# Editing an antibody Fv against a DUF3006 protein

A loop histidine stood out at this site on a DUF3006 domain-containing protein from Bacillota: both chains of the starting antibody Fv converged on it. All structures and outcomes here were computed, and none was tested experimentally.

Target sequence: MKAVIDRWEGEYAVLDIQGKIANIKKDQIPPDAREGDVLVKKHGQWMVDRKSSEKIKQETDHLADELWED

Starting design: VH: QVQLQQPGAELVQPGTSVRLSCKASGYTFTNYDMHWVKQRPGQGLEWIGEIEPPFGIANYNEKFKTKATLTVDKSSSTAYMQLSSLTSEDSAVYYCTRNLENSWVFPYWGQGTLVTVSA VL: DIQMTQSPASLSASVGETVTITCRASGNIGKYVAWYQQKQGKSPQLLVYNANTLADGVPSRFSGSESGTQYSLKINSLQPEDFGSYYCQHYEEAPLTFGSGTKLELK

Predicted complex (target, then binder):
């Protein structure tokens, strides 16, 4: 199960989980997580999925480069 | 003390559906995921999936994705699993089980519901 | 998906003997292995998690170990209440999978 960190609100992270919004306490989220990161559950814990997070960043950068080629 | 209460048995006909219940007590229901496990008589254990009670978001073993539907009722601290299009291969004991905090380890199990699909 | 290959399928032993049950994972799962005991007609009971951590209330005659992708449950000095079925389980990632079980019977 994967989630995306939408934003931080006080002591909570607002996650997008399969199109549903969930408020999760920050102590259940890895301390190195940032808005826009993809989280994945491993061994029962939410962890930053660095592969998916890097892929999203690369796809965003690629789209921006395509817009500026002209 | 953590308790997971399940009915002991269900006798059902092929091609129908059944909804199994798991009533939780002795802990804050929304703080832990609920998991479901299948065991055919004299055979091993199969993980069906988990559900997160605060949001009702389920994660399924692909093998069971079209067979099982997991839901929760937070007001009654009860987890449900619906099994659809029943066949003889669905005759089994079905356990609900609760994980440790932040770990897919199962220290608490219901007594299991024996589902018998009669011909 | 990661598979857990458990052996032996059955084992006969006497009270006081020491037995070892093994599981081999089809991929790297680190320490994320649990062991369960199931007596006939009862729910599984957690014995070991994190490969070698005893669950609360479990007698010290039970121990878990790991070597590479091989995981073992050892039961020293079997007691009459130890006969039943044993299952390993990995939980590194979903789907969670169990070994096929080992039935431990009194010789």
């Amino acid at each position: 199960m994967k989630a995306v960190i939408d934003r931080w609100e006080g002591e909570y992270a607002v996650l997008d989980i399969q199109g549903k919004i969930a408020n999760i306490k920050k102590d259940q989220i890895p301390p190195d997580a940032r808005e826009g990161d993809v989280l994945v559950k491993k061994h029962g814990q939410w962890m930053v999925d660095r592969k998916s997070s890097e892929k999203i960043k690369q796809e965003t950068d690629h789209l921006a480069d395509e817009l500026w080629e002209d | 003390q953590v308790q997971l209460q399940q009915p002991g048995a269900e006798l059902v006909q092929p091609g129908t559906s059944v909804r199994l219940s798991c009533k939780a007590s002795g802990y804050t229901f929304t703080n832990y995921d609920m998991h479901w496990v299948k065991q055919r008589p004299g055979q091993g254990l199969e993980w069906i999936g988990e559900i997160e009670p605060p949001f009702g978001i389920a994660n399924y073993n692909e093998k069971f994705k079209t067979k099982a539907t997991l839901t929760v009722d937070k007001s009654s601290s009860t987890a449900y699993m619906q099994l659809s299009s029943l066949t003889s291969e669905d005759s089994a004991v079905y356990y609900c089980t609760r994980n440790l905090e932040n770990s897919w380890v199962f220290p608490y199990w219901g007594q299991g519901t024996l589902v018998t699909v009669s011909a | 998906d990661i598979q857990m290959t458990q052996s032996p399928a059955s084992l006969s032993a006497s009270v006081g003997e020491t037995v070892t049950i093994t599981c081999r994972a089809s991929g790297n799962i680190g320490k994320y292995v649990a062991w369960y005991q199931q007596k006939q007609g009862k729910s599984p009971q957690l014995l070991v998690y994190n490969a070698n951590t005893l669950a609360d209330g479990v007698p010290s005659r039970f121990s878990g170990s790991e070597s590479g992708t091989q995981y073992s449950l050892k039961i020293n000095s079997l007691q009459p209440e130890d006969f039943g079925s044993y299952y390993c389980q990995h939980y590194e990632e979903a789907p969670l999978t169990f070994g096929s079980g080992t039935k431990l019977e009194l010789k």

Numbering runs sequentially along each chain. Antibody residues carry VH or VL; unlabelled residues belong to the target.

Initially, His43 lay against VH Trp104, VL Tyr32 and VL Tyr91, hydrogen-bonding to VL Tyr32 and, backbone to backbone, to VH Trp104 and VL Glu92. Lys41 formed salt bridges with VH Asp33, VH Glu50 and VH Glu52. CDR-H2 covered a largely nonpolar patch including Met1, Ile17, Ala22 and Ile24. Each mutant was built from, and compared with, the best design so far.

## VH p.Phe55Met + VH p.Asn102Glu + VL p.Glu92Tyr

This combination was likely a large setback. Previously, VH Phe55 had rested on Ala22 and Ile24, VH Asn102 had met Gln45, and VL Glu92 had bonded to His43. The mutant could not be placed reliably, leaving its contacts unknown, and the starting design stayed.

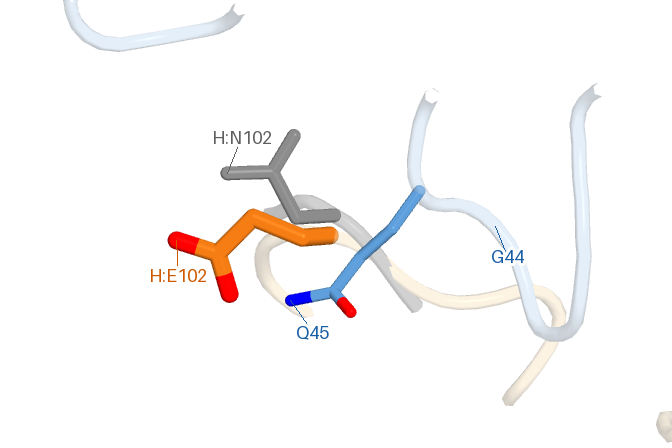
VH p.Asn102Glu, overlaid on the earlier pose near Gly44 and Gln45, with the old side chain gray, the new orange and target residues blue. Here and below, any dashes link polar atoms that lie close in one sampled model; the text goes by what most predictions agree on, which may be fewer bonds.

## VH p.Ile57Val + VH p.Asn102Ser + VL p.Glu93Arg

These edits gave a predicted looser binder than the best design so far, and were dropped. VH Ile57 had touched Met1, Ile17 and Lys20, while VL Glu93 had grazed Lys42. No dependable pose emerged, but valine's shorter reach, or arginine's positive charge near a lysine, might have contributed.

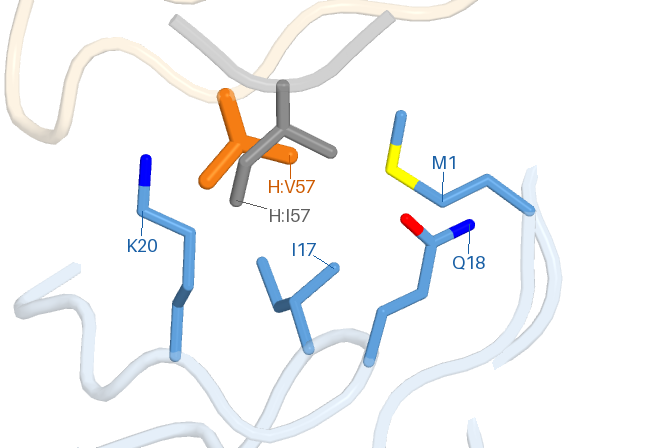
VH p.Ile57Val with target Met1, Ile17, Gln18 and Lys20.

## VH p.Phe55Met + VH p.Ile57Val + VH p.Trp104Gly

Against the target, this trio made for a far worse predicted binder and was discarded. VH Trp104, in CDR-H3, had spanned Lys41 through Gly44. Glycine removes that broad ring system and loosens the backbone, a plausible cost, although the new arrangement was uncertain and CDR-H2 had also changed.

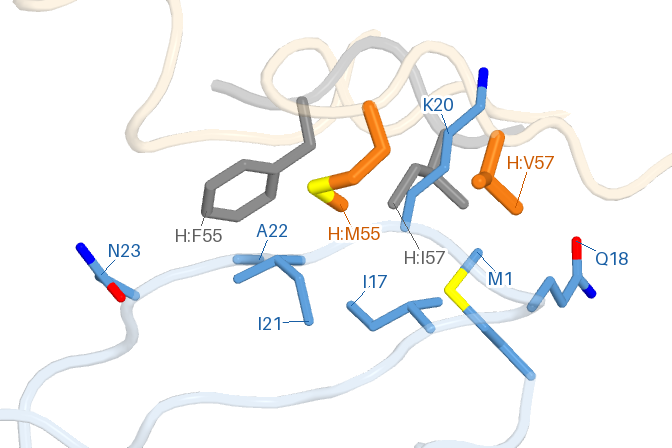
VH p.Phe55Met + VH p.Ile57Val with target residues including Met1, Ile17, Lys20 and Ala22.

## VH p.Phe55Val + VH p.Asn59Thr + VL p.Tyr91Arg

The prediction classed this mutant as affinity-reducing, so it was set aside. VH Asn59 had contacted Met1, and the two lost rings had covered Ala22, Ile24 and His43. Poorer aromatic packing was a possible cause, with no trustworthy pose to confirm it.

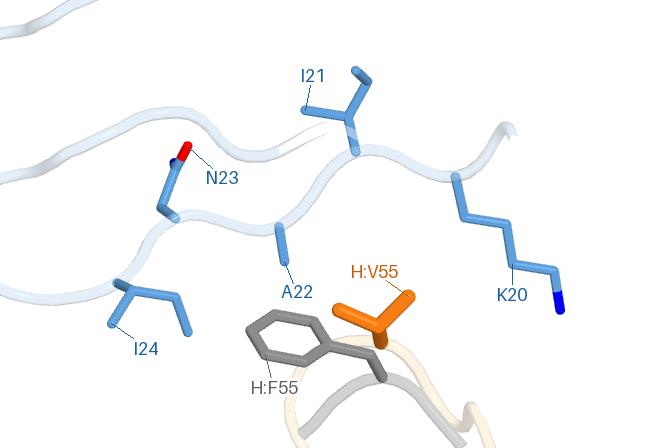
VH p.Phe55Val beside the target strand from Lys20 to Ile24.

## VH p.Asn102Thr + VH p.Trp104Asp + VL p.Glu93Trp

The model suggested that these edits left affinity far lower than before, and none was kept. The mutant's contacts were unresolved. Aspartate might seem suited to Lys41 and Lys42, but it offers little of the surface VH Trp104 had laid across them and is costly to bury.

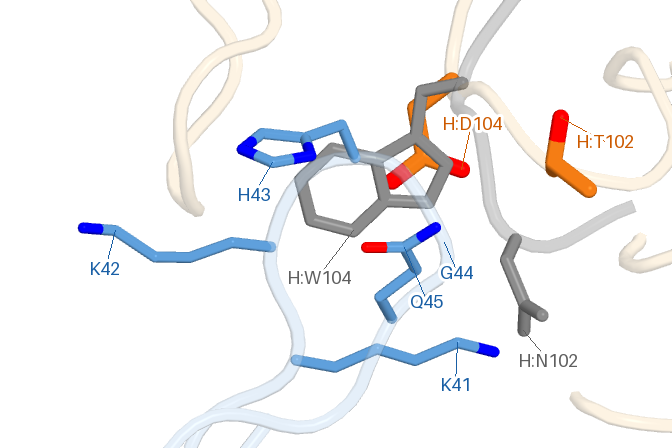
VH p.Trp104Asp + VH p.Asn102Thr with target Lys41 through Gln45.

## VH p.Gly56Ile + VL p.Tyr91Phe + VL p.Glu93Asn

This set was likely a wash and was not carried forward. VL Phe91 still lay against His43 and added a backbone hydrogen bond to it, suggesting that the tyrosine hydroxyl was dispensable. VH Gly56 and VL Glu93 had only skimmed Lys20 and Lys42, respectively, and their replacements made no lasting contact.

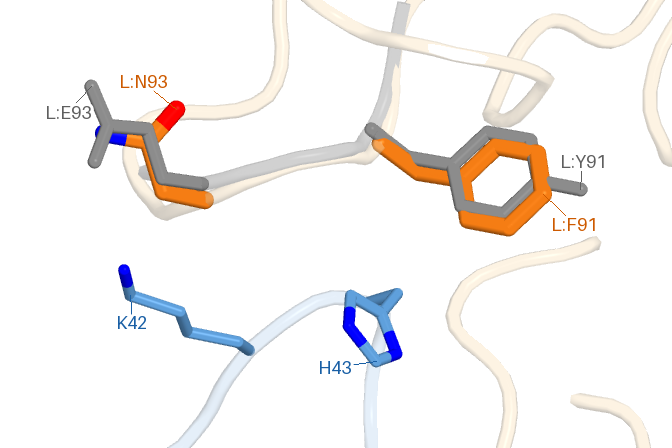
VL p.Tyr91Phe + VL p.Glu93Asn with target Lys42 and His43.

## VH p.Gly56Leu + VL p.Tyr32Lys + VL p.Tyr91Glu

With these edits, the Fv was predicted to bind far more loosely, and the starting design remained. Both VL tyrosines had flanked His43, and flexible, charged side chains probably made poor substitutes for their flat rings. The mutant's placement was too uncertain to check this.

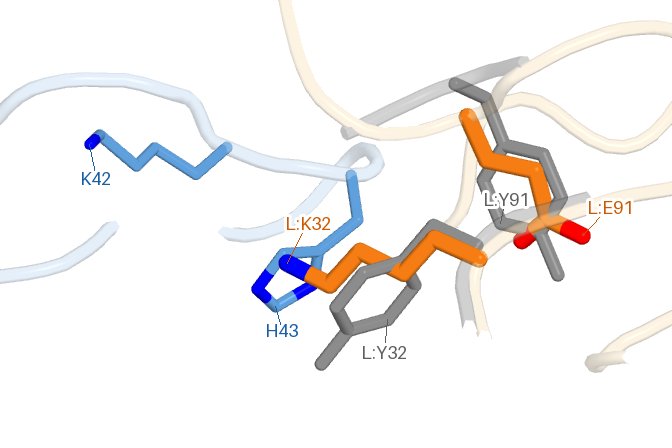
VL p.Tyr32Lys + VL p.Tyr91Glu, overlaid on the earlier pose near target Lys42 and His43.

## VH p.Asn102Thr + VH p.Ser103Gln + VH p.Trp104Lys

These neighbouring edits made for a much worse binder in the model and were rejected. The original CDR-H3 segment had followed Lys41 through Gln45. Its new position was unclear, but trading tryptophan for lysine could have both removed packing and repelled the target's lysines.

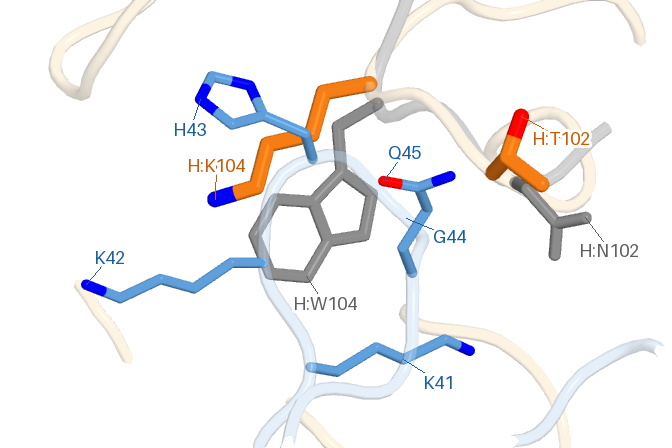
VH p.Asn102Thr + VH p.Trp104Lys with target Lys41 through Gln45.

## VH p.Asp33Leu + VH p.Phe55Leu + VL p.Tyr91Ile

This mutant's computed classification was affinity-reducing, and it was dropped. Uncharged VH Leu33 lost the salt bridge to Lys41, VH Leu55 kept Ala22 but lost Ile24, and VL Ile91 scarcely reached His43. The VH Glu52 salt bridge, the VH Trp104 hydrogen bond and the VH Ile57 contact with Met1 also disappeared. A new backbone hydrogen bond between VH Asn102 and Gln45 apparently could not compensate.

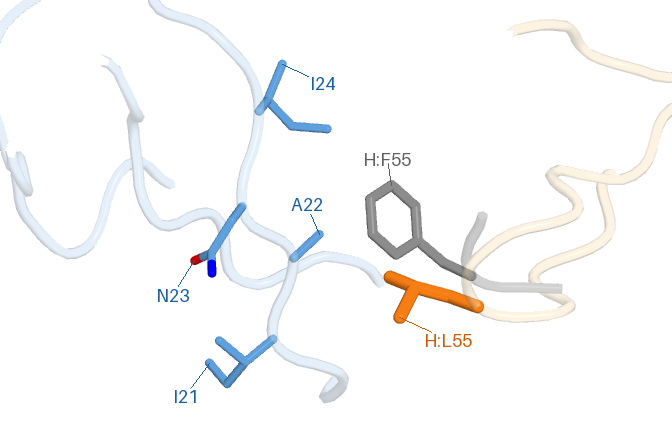
VH p.Phe55Leu with target Ile21 through Ile24.

## VH p.Phe55Tyr + VH p.Trp104Lys + VL p.Tyr32Thr

The model put affinity far lower after these edits, which were discarded. VH position 55 stayed aromatic, but the rings of VH Trp104 and VL Tyr32 were gone. Stripping two partners from His43 may explain the result, though no reliable complex was obtained.

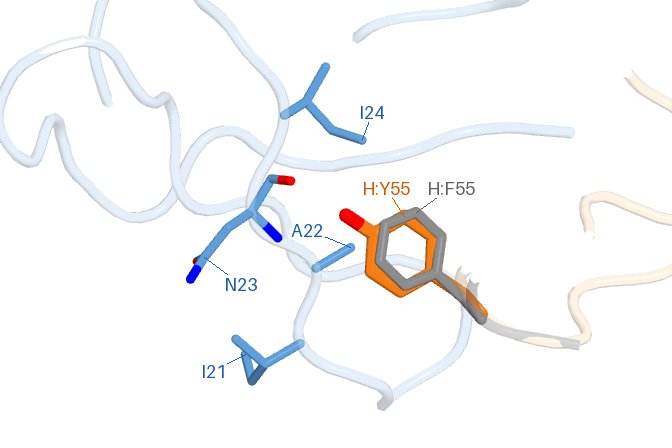
VH p.Phe55Tyr, overlaid on the earlier pose near target Ile21 through Ile24.

## VH p.Asn102Ser + VH p.Trp104Met + VL p.Tyr91Phe

This combination was likely a major setback and was not kept. Its contacts could not be assigned. Because VL Phe91 had been tolerated beside His43 earlier, suspicion fell on the CDR-H3 edits: methionine is hydrophobic but lacks the rigid face that had covered Lys41 through Gly44.

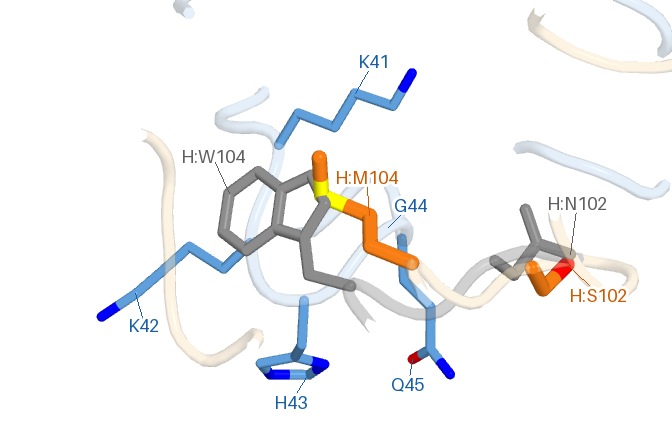
VH p.Trp104Met + VH p.Asn102Ser with target Lys41 through Gln45.

## VH p.Asn102Ser + VH p.Trp104Tyr + VL p.Glu92Asn

These edits yielded a far looser predicted binder, again leaving the starting design in place. The original residues had engaged Lys41 through Gln45; their successors had no settled pose. Even tyrosine may have been too small to replace tryptophan, although the accompanying edits could share responsibility.

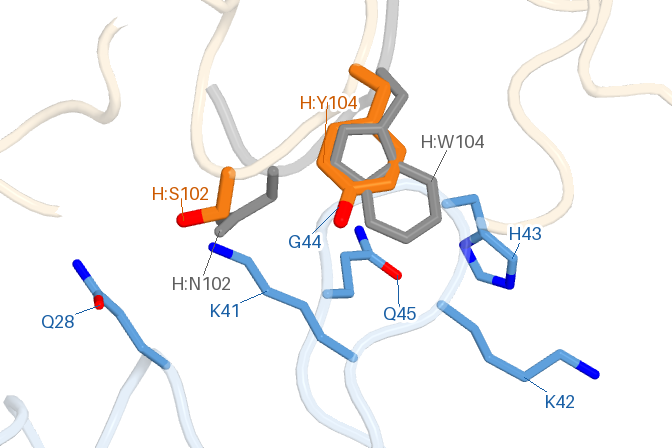
VH p.Trp104Tyr + VH p.Asn102Ser with target Gln28 and Lys41 through Gln45.

## VH p.Glu52Met + VH p.Pro54Ala + VL p.Glu92Asp

Against the target, this trio made for a far better predicted binder and became the best design so far. VH Glu52 had touched Met1 and paired with Lys41; VH Met52 instead leaned on Ile17, a suitably nonpolar partner. VH position 54 made no persistent contact before or after, and VL Asp92 preserved the backbone bond to His43.

Elsewhere, backbone hydrogen bonds appeared between VH Ala58 and Gln18, VH Asn102 and Gln45, and VL Tyr91 and His43, while VH Ile57 left Met1. Perhaps Lys41 needed no third acidic partner, and removing proline let CDR-H2 settle differently, but no edit was tested alone.

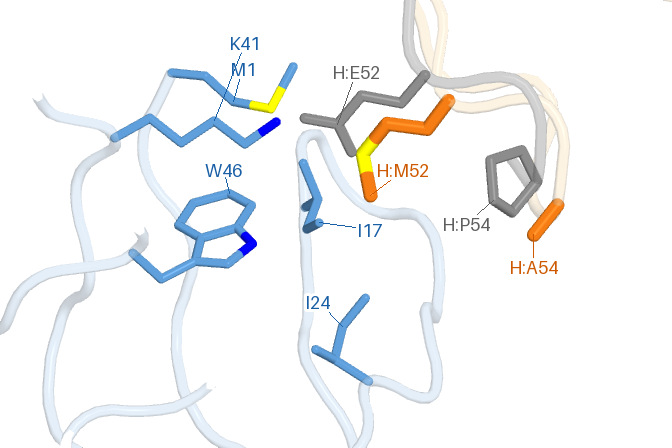
VH p.Glu52Met + VH p.Pro54Ala with target Met1, Ile17, Ile24, Lys41 and Trp46.

## VH p.Ser103Tyr + VL p.Tyr32Arg + VL p.Tyr91Asp

The prediction classed this mutant as strongly affinity-reducing, and it was set aside. VL Arg32 still lay against His43, and VH Tyr103, like the serine, only brushed His43 and Gly44. VL Asp91, however, lost both packing and its backbone bond with His43, and VH Trp104 lost its bond too. Disturbing this loop seemingly outweighed new Met1 contacts from VH Met52 and VH Ile57.

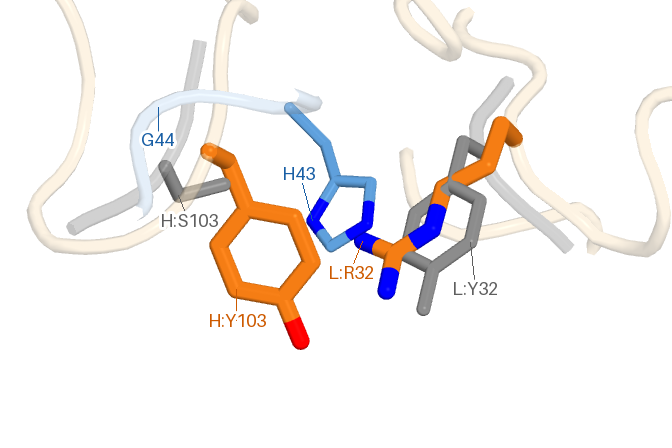
VL p.Tyr32Arg + VH p.Ser103Tyr with target His43 and Gly44.

## VH p.Glu101Pro + VH p.Phe106Leu + VL p.Ala55Gly

The model suggested that these edits left affinity about where it was, so they were not adopted. None of the positions touched the target consistently, before or after. The hydrogen bond between VH Ala58 and Gln18 vanished without evident cost.

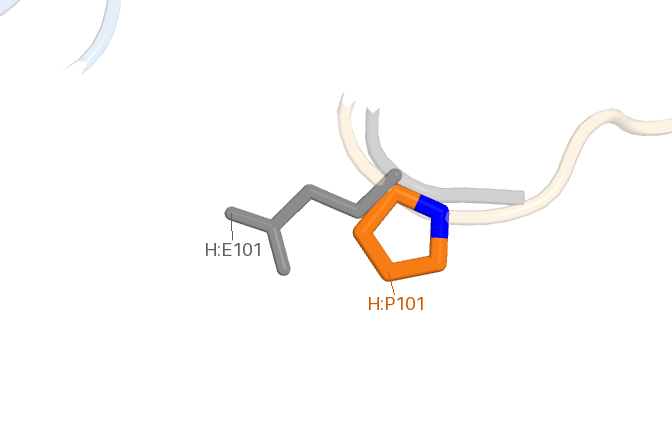
VH p.Glu101Pro, with no target residue near enough to draw.

## VH p.Asn59Phe + VH p.Asn99Thr + VH p.Phe106Leu

This set was likely an improvement and was carried forward. VH Asn59 had touched Met1 alone, whereas VH Phe59 reached both Met1 and Ile17. VH Trp47, VH Glu50 and VH Trp104 also closed in on Met1. Fuller burial of this nonpolar patch was a plausible explanation, although the two CDR-H3 edits, which lacked steady target contacts, could have helped indirectly.

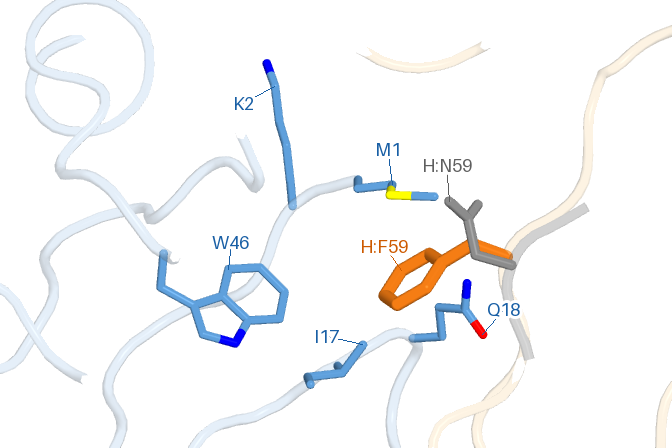
VH p.Asn59Phe with target Met1, Lys2, Ile17, Gln18 and Trp46.

## The resulting design and what the target wants

The overall best design carried VH p.Glu52Met + VH p.Pro54Ala + VH p.Asn59Phe + VH p.Asn99Thr + VH p.Phe106Leu + VL p.Glu92Asp. It was predicted to bind far better than the start, with a confidently modelled interface.

Final design: VH: QVQLQQPGAELVQPGTSVRLSCKASGYTFTNYDMHWVKQRPGQGLEWIGEIMPAFGIAFYNEKFKTKATLTVDKSSSTAYMQLSSLTSEDSAVYYCTRTLENSWVLPYWGQGTLVTVSA VL: DIQMTQSPASLSASVGETVTITCRASGNIGKYVAWYQQKQGKSPQLLVYNANTLADGVPSRFSGSESGTQYSLKINSLQPEDFGSYYCQHYDEAPLTFGSGTKLELK

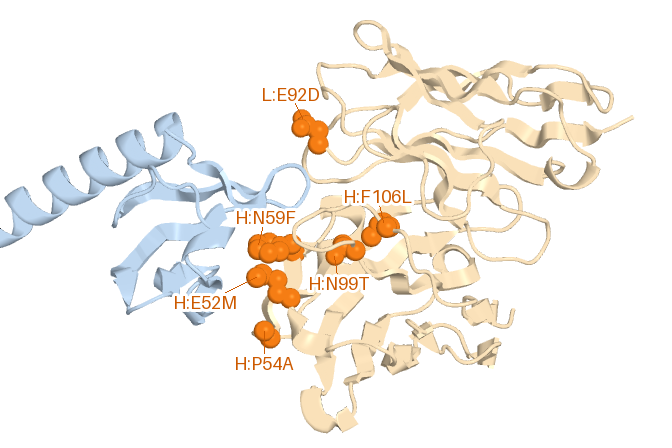
The final complex, with the target pale blue, the binder pale orange and side chains differing from the start as orange spheres.

The predictions favoured an aromatic enclosure for His43, built from VH Trp104, VL Tyr32 and tyrosine or phenylalanine at VL position 91, with backbone bonds from VH Trp104 and VL Asp92. Acidic partners served the lysines: VH Asp33 and VH Glu50 for Lys41, and VL Glu93 for Lys42. Around Met1, Ile17, Ala22 and Ile24, the favoured designs had a more hydrophobic CDR-H2, keeping VH Phe55 and VH Ile57 while adding VH Met52 and VH Phe59.

The predictions argued against replacing VH Trp104 or VH Phe55, and against exchanging the VL rings beside His43 for charged or other nonaromatic side chains. Every mutant that did so fared worse, though always in company with other edits.